The target is a DUF1905 domain-containing protein from the Bacteroidota/Chlorobiota group.

Target sequence: MTKNQQTSKRGSDLLVDKVYTIEKFEGKGGWYYVRLPEIAQDRNAKFGWVSVRGTIDHYEIRNYNLQAMGNGILFLPVKADIRKKINKKDGDQVHIRLFRDSSGLEIPEELKDCLMDEPDLYKCFMDLPEKERKSIITRICSAKKEAEKIDRIAKTLQDLSRIQKS

Starting minibinder sequence: METITATLLDEEEDLDGVTQMQFRTDDGKELNVFAEYDDGEWSIDAAFIDGEPVYLEVEMLEVIDQ

A model of the two together, with the target as the first chain:
């Protein structure tokens, strides 16, 4: 029964599997990017961002956001480290194979469960600067014992409650 | 120096710390800016007017409320 082996290739998560031309932003930021007009924006995300995983040529990406350039079109940033690994620059073609990354949230399941029970705390957490969210996640995930992890989650929820009241 | 005068319509920060800000320019176009905030200052990584890339630095953008 070999047909089931190809189901993941045609699964509902596949967004694109084709060749694109790298474009360059003309600014100090140094961003290179690929326009992805075939991918529909996510109605449930602000600006319609779509979280993806997959490959740019042979380079794997995960937890990557397609971002909106306007006019309903998403783009994929191609950062300098990626360009060096695939040895390409603006004007070159790349093979892009992307899947929707439903696991794109980096929030630990235990923290997520607590936040989902408290919508105001969830918003407070998501309103924190990115580095603060990552710091919290790292601190919780680095606990070596389950009791320590639970204690760090509890303290995070307390801190969020204090921020919400301020 | 050329400047763009615009009103902020919406914004959202990515998990990687990049904020997309959507503006309406004073001549009615849609400006999208991708920027990072560090040490009290914004720096622009990319900008697009009506989906077309434009060169933009923070000093070139005049944000108005009305």
């Amino acid at each position: 029964m070999t047909k089931n082996q190809q189901t993941s290739k045609r699964g509902s998560d596949l967004l694109v599997d084709k060749v694109y031309t790298i474009e360059k932003f003309e600014g100090k930021g140094g961003w290179y990017y690929v326009r992805l007009p075939e991918i529909a924006q996510d109605r449930n995300a602000k600006f319609g961002w779509v979280s993806v995983r997959g490959t740019i040529d042979h380079y794997e990406i995960r937890n990557y956001n397609l971002q909106a350039m306007g006019n309903g079109i998403l783009f994929l940033p191609v950062k300098a480290d990626i360009r060096k690994k695939i040895n390409k620059k603006d004007g070159d073609q790349v093979h892009i194979r992307l899947f929707r990354d439903s696991s794109g949230l980096e929030i630990p399941e235990e923290l997520k469960d607590c936040l989902m029970d408290e919508p105001d705390l969830y918003k407070c957490f998501m309103d924190l600067p990115e580095k603060e969210r990552k710091s919290i996640i790292t601190r919780i995930c680095s606990a070596k014992k389950e009791a320590e992890k639970i204690d760090r989650i509890a303290k995070t929820l307390q801190d969020l409650s204090r921020i919400q009241k301020s | 120096m050329e400047t763009i005068t615009a009103t902020l319509l919406d914004e959202e920060e990515d998990l990687d710390g990049v904020t997309q800000m959507q503006f309406r320019t004073d001549d009615g176009k849609e400006l999208n800016v991708f920027a990072e905030y560090d040490d009290g200052e914004w720096s622009i990584d990319a900008a697009f007017i009506d989906g077309e890339p434009v060169y933009l630095e923070v000093e070139m953008l005049e944000v108005i409320d009305q």

All structures and binding changes here are computed predictions, not lab measurements.

## Step 1: Methionine at position 11

Does E11M improve the binder's predicted binding?

Result: No, it stays about the same. Binder Glu11, in the first strand, makes a backbone hydrogen bond to target Lys46. Met11 loses that bond and only grazes target Lys46 and Phe47. New contacts appear elsewhere, with target Ser142 and Phe25, but the starting design remains the current lead.

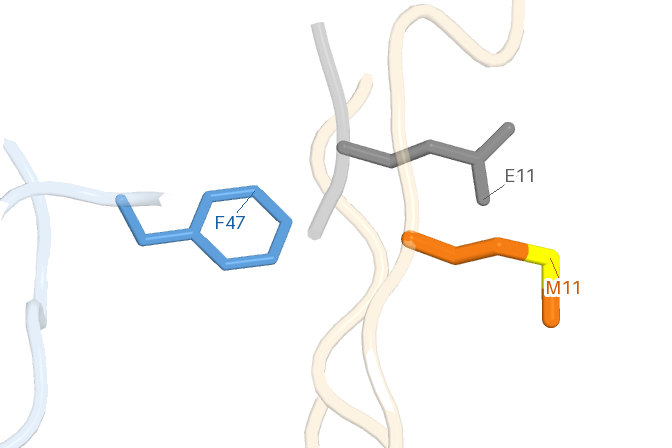
E11M beside target Phe47, with the old side chain in gray, the new one in orange and the target in blue. Here and below, any dashes link polar atoms that lie close in one sampled model; the text follows the consensus of the predictions, so the two can differ.

## Step 2: Leucine at position 12

Does E12L give better predicted affinity than the current lead has?

Result: No, about equal. Binder Glu12 rests against target Lys46, Phe47 and Trp49 and forms a salt bridge with the lysine. Leucine keeps the packing without the charge, which suggests that this salt bridge is dispensable.

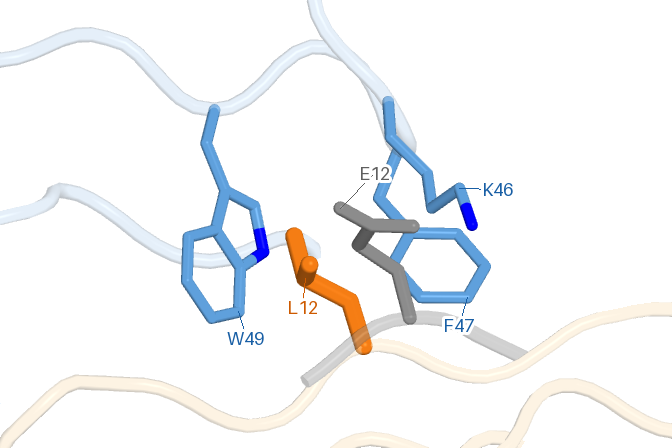
E12L with target Lys46, Phe47 and Trp49.

## Step 3: Methionine at position 47

Would the A47M variant outcompete the current lead for the target?

Result: Plausibly not; they are predicted to be evenly matched. Binder Ala47, in the fourth strand, hardly reaches target Phe25. The longer methionine settles against that ring, as does binder Tyr55, while binder Glu57 loses touch with target Lys28.

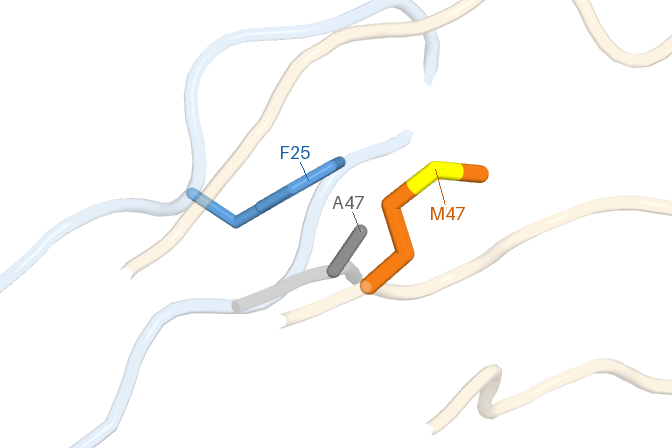
A47M next to target Phe25.

## Step 4: Positions 14, 30 and 55

Should we expect D14L+E30Q+Y55S to boost binding?

Result: No, expect a decline. In the current lead, binder Asp14 lies against target Trp49 and hydrogen-bonds to target Asn65 and Gln67. Binder Tyr55 meets target Glu26 and Gly27, while binder Glu30 makes only glancing contact. Leucine cannot make aspartate's side-chain bonds, and serine offers less surface than tyrosine, but the variant cannot be placed reliably on the target, so the cause stays open.

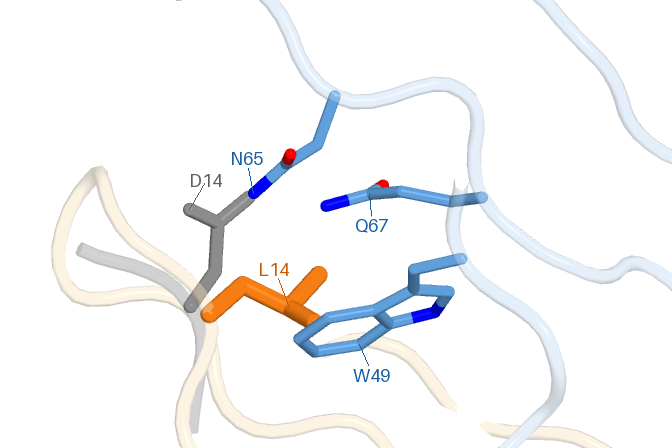
D14L with target Trp49, Asn65 and Gln67, the variant overlaid on the earlier design's pose.

## Step 5: Lysine at position 13

Does E13K make the binder hold the target more tightly?

Result: No, predicted binding is about the same. Glutamate and lysine alike only brush target Trp49, probably too little contact for the charge reversal to matter.

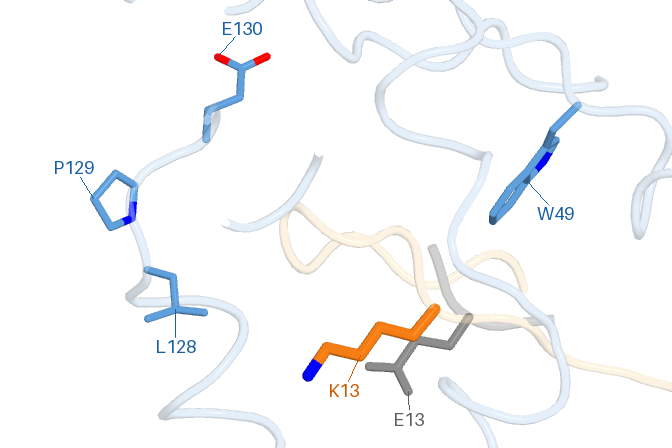
E13K with target Trp49, Leu128, Pro129 and Glu130.

## Step 6: Alanine at position 45

Does D45A raise affinity above that of the current lead?

Result: No, computed affinity is about equal. Like Asp45, binder Ala45 sits against target Trp31, and it adds a hydrogen bond between their backbones. Binder Glu36 also engages that tryptophan. Losses may offset these gains: binder Ala46 leaves target Trp31, and binder Gln20 drops its bond to the backbone of target Ala68.

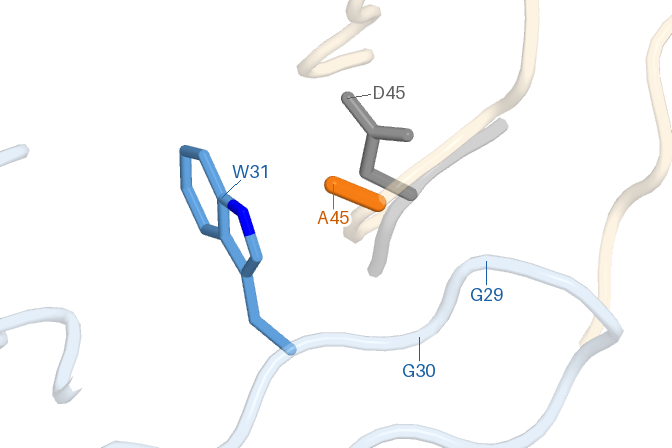
D45A beside target Gly29, Gly30 and Trp31.

## Step 7: Alanine at position 10

Would D10A beat the current lead in a contest for the target?

Result: Probably not; the predictions look level. Binder Asp10 touches target Phe47 and forms a salt bridge with target Lys46. Alanine keeps only the phenylalanine contact. Elsewhere, binder Glu57 gains a salt bridge with target Lys28, which may compensate.

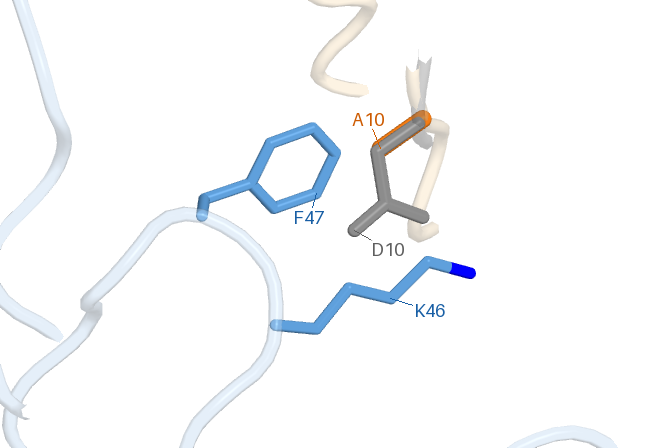
D10A with target Lys46 and Phe47, the old binder overlaid on the new pose.

## Step 8: Positions 12, 15 and 47

Is E12D+L15N+A47F likely to strengthen binding?

Result: No, a decline is predicted. Shortening binder Glu12 to aspartate costs the contact with target Phe47 and the salt bridge with target Lys46. Binder Asn15 gains a hydrogen bond to the backbone of target Asn63, and the binder's new Phe47 meets target Phe25, but binder Ala46 leaves target Trp31. Since E12L did without the salt bridge, lost packing is a plausible culprit, though no single mutation can be blamed.

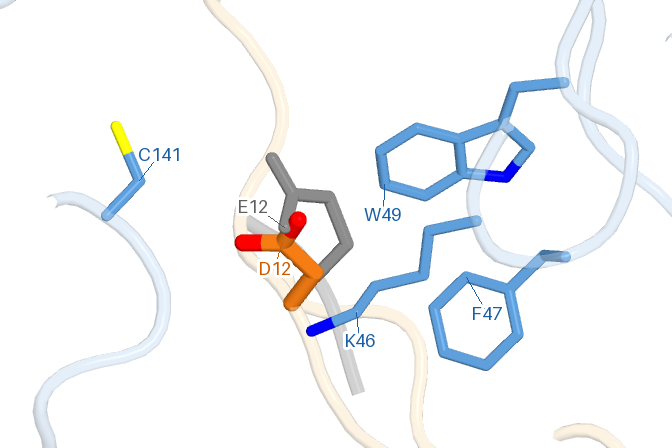
E12D with target Lys46, Phe47, Trp49 and Cys141, the old binder overlaid on the new pose.

## Step 9: Alanine at position 51

Does G51A help the binder bind the target?

Result: Yes, predicted binding goes up. Binder Gly51, in a loop, only skims the target. Ala51 nestles against target Met69, pairs with it backbone to backbone, and makes a backbone hydrogen bond to target Arg35. Binder Phe48 and Pro53 also reach target Phe25. Alanine is less flexible than glycine, so it may steady the loop while offering a methyl group to the nonpolar methionine. This variant becomes the current lead.

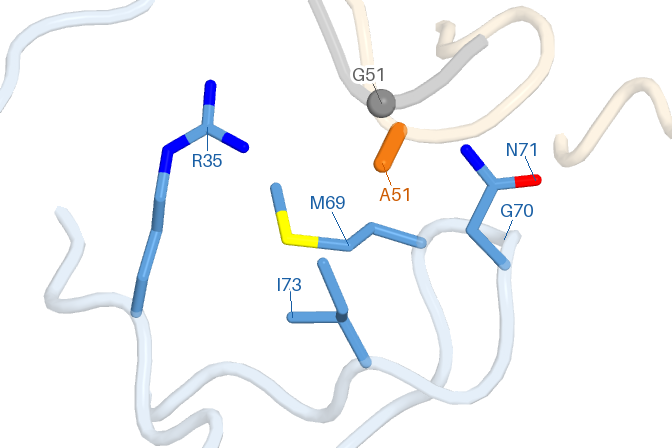
G51A among target Arg35, Met69, Gly70, Asn71 and Ile73.

## Step 10: Positions 12, 20 and 51

Does E12N+Q20W+A51V improve on the current lead's affinity?

Result: No, predicted affinity is far poorer. Three engaged binder residues change together: Glu12 beside target Lys46, Gln20 against target Phe47 and Trp49, and Ala51 against target Met69. Bulky tryptophan or branched valine might crowd the interface, but with no dependable bound arrangement to inspect, that is a guess.

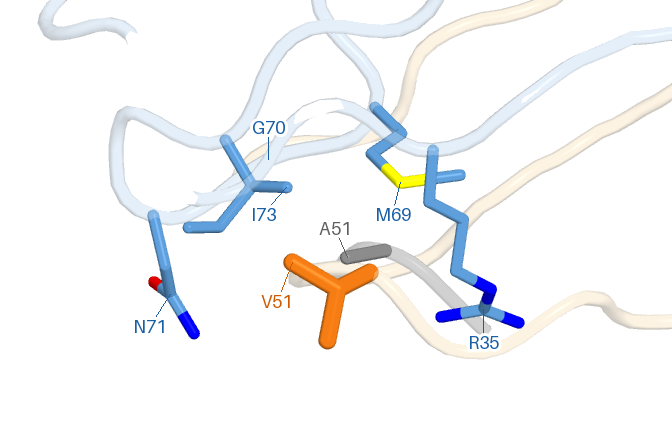
A51V with target Arg35, Met69, Gly70, Asn71 and Ile73.

## Step 11: Histidine at position 20

Would the Q20H variant outcompete the current lead?

Result: Yes, the prediction suggests it would. Binder Gln20, in the second strand, touches target Phe47 and Trp49 and hydrogen-bonds to Trp49 and the backbone of target Ala68. His20 keeps only the Phe47 contact, while binder Asn32 gains target Met69 and binder Ala51 gains target Ile73. Perhaps a compact ring suits the phenylalanine and lets nearby residues settle, outweighing the lost bonds. Q20H joins G51A in the current lead.

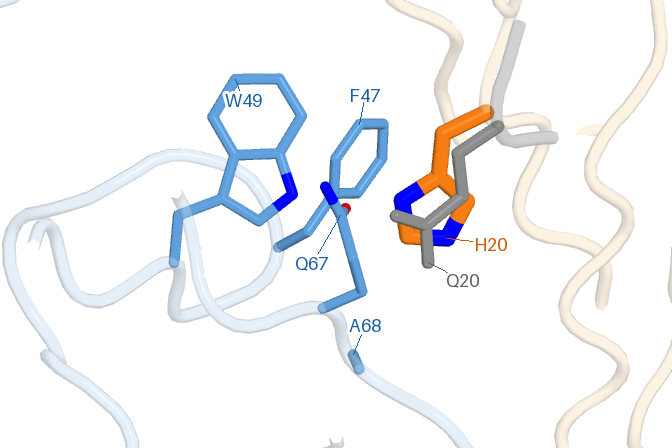
Q20H with target Phe47, Trp49, Gln67 and Ala68.

## Step 12: Positions 3, 13 and 54

Should we expect a boost in binding from T3K+E13L+V54S?

Result: Yes, a boost is predicted. Binder Leu13 rests on target Ser142, whereas Glu13 had no lasting contact. Binder position 3 stays clear of the target, and position 54 still only grazes target Phe25. Elsewhere, binder Glu36 forms a salt bridge with target Lys144, and binder Asn32 and Tyr55 reach target Ala68 and Phe25, respectively. Leu13 is the most visible change, but the credit cannot be divided. All three mutations enter the current lead.

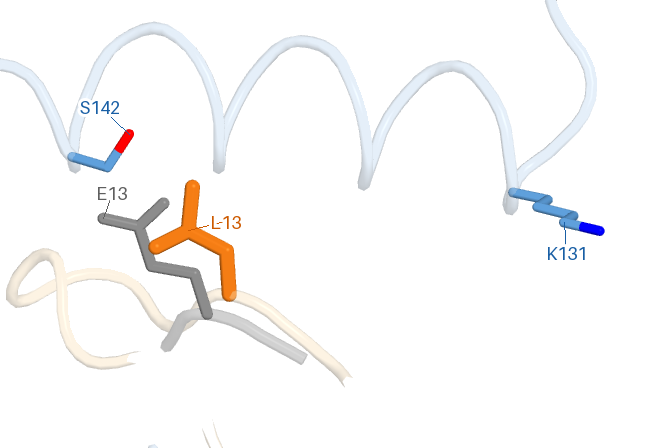
E13L with target Lys131 and Ser142.

## Step 13: Glutamine at position 20

Does the reversion H20Q make for better binding?

Result: No, it is predicted to bind worse. Binder Gln20 keeps the contact with target Phe47 and regains both packing and a hydrogen bond with target Trp49. Histidine is thus preferred in a second background, despite making fewer direct contacts.

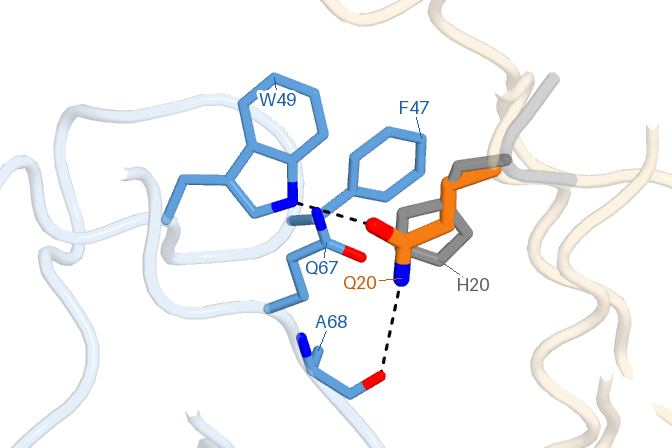
H20Q with target Phe47, Trp49, Gln67 and Ala68.

## Step 14: Glutamate at position 20

Does H20E offer higher affinity than the current lead?

Result: No, modelled affinity is poorer. Binder Glu20 keeps histidine's contact with target Phe47, adds target Trp49, and hydrogen-bonds to Trp49 and target Gln67. Drawing a charged group away from water may cost more than those bonds repay, although charge cannot explain why neutral glutamine also loses.

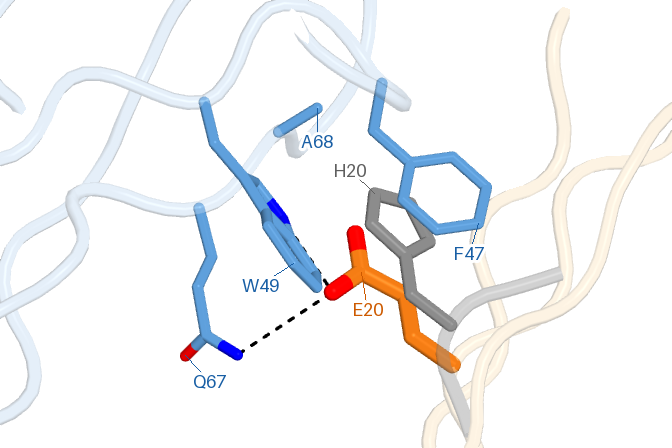
H20E with target Phe47, Trp49, Gln67 and Ala68.

## Step 15: Positions 12, 16 and 51

Would E12L+D16Y+A51M win the target from the current lead?

Result: No, it is predicted to lose by a wide margin, and no convincing binding mode emerges. The mutations remove the salt bridges from binder Glu12 and Asp16 to target Lys46 and Lys79, and put a long side chain where binder Ala51 meets target Met69. E12L alone was tolerated in the starting design, so suspicion falls more on the other two, or on the combination.

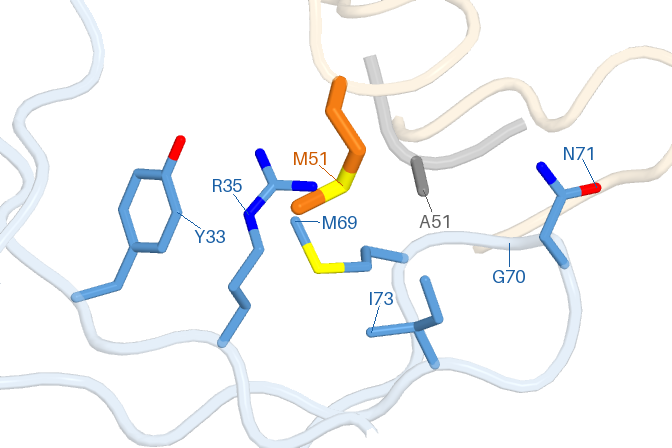
A51M with target Tyr33, Arg35, Met69 and Ile73, the variant overlaid on the earlier design's pose.

## Step 16: Isoleucine at position 46

Should A46I be expected to strengthen binding?

Result: No, expect little change. Binder Ala46 contacts target Phe25 and Trp31, and isoleucine extends to target Tyr33 as well. However, the binder loses contacts with target Cys141 and Lys144, and binder Phe48 leaves target Phe25. The extra bulk seems to trade some contacts for others.

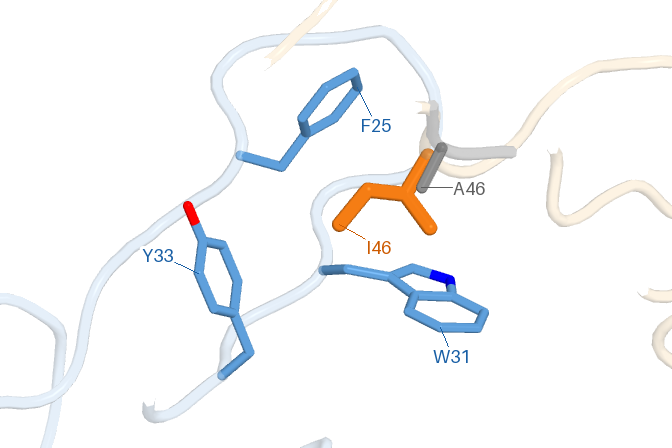
A46I among target Phe25, Trp31 and Tyr33.

## Step 17: Positions 17, 20 and 30

Does G17T+H20Y+E30S make the binder bind better?

Result: No, predicted binding is far worse. Binder Tyr20 touches target Trp49 as well as Phe47, but binder Thr17 loses glycine's faint contact with target Ser142, and binder Ser30 scarcely reaches target Gly70, where Glu30 rested. Binder Leu13 and Leu15 also come away from target Ser142 and Cys141. The larger ring may shift the binder, though either accompanying mutation could be responsible.

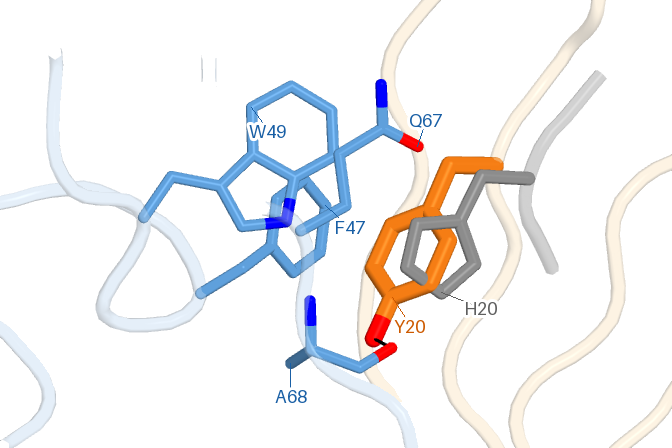
H20Y with target Phe47, Trp49, Gln67 and Ala68.

## The final design

The best design is the one from step 12. It carries T3K+E13L+Q20H+G51A+V54S, has a confidently modelled interface, and is predicted to bind far better than the starting design.

Final sequence: MEKITATLLDEELDLDGVTHMQFRTDDGKELNVFAEYDDGEWSIDAAFIDAEPSYLEVEMLEVIDQ

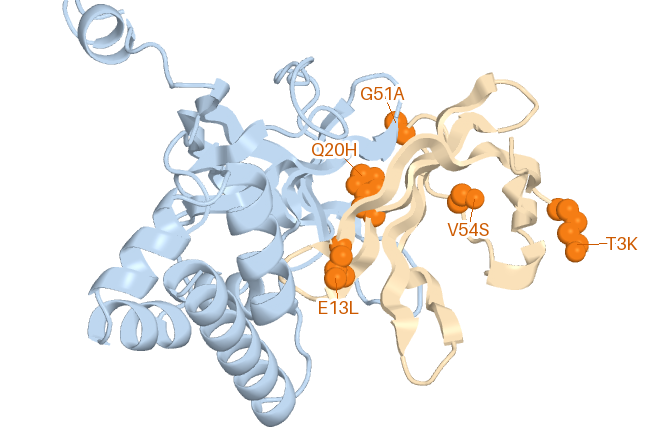
The final complex, with the target in pale blue, the binder in pale orange and the side chains that differ from the start as orange spheres.

## What this target wants

The predictions favor a binder that covers the target's aromatic and other nonpolar side chains. Binder Val18, Phe34, Ala46 and Phe48 lie across target Phe25, Trp31, Tyr33, Met69 and Phe75, while binder positions 10, 12, 20 and 22 gather around target Phe47. Binder Leu13 and Leu15 add nonpolar contact with a target helix, and acidic Asp16 and Glu36 pair with target Lys79 and Lys144. Several of these roles rest on the modelled structure alone.

The clearest preferences are for alanine at binder position 51, where the backbone can bond to the target, and histidine at position 20, ahead of glutamine or glutamate. Position 12 accepts glutamate or leucine, both of which reach target Phe47, and either salt bridge to target Lys46 can be given up singly.

The predictions caution against larger residues at binder positions 20 and 51, shorter ones at 12, and replacing Asp14, though that evidence comes only from combined mutations. Extra bulk at 46 or 47 brings no predicted gain, and an added hydrogen bond or contact is worth judging by what happens across the rest of the interface.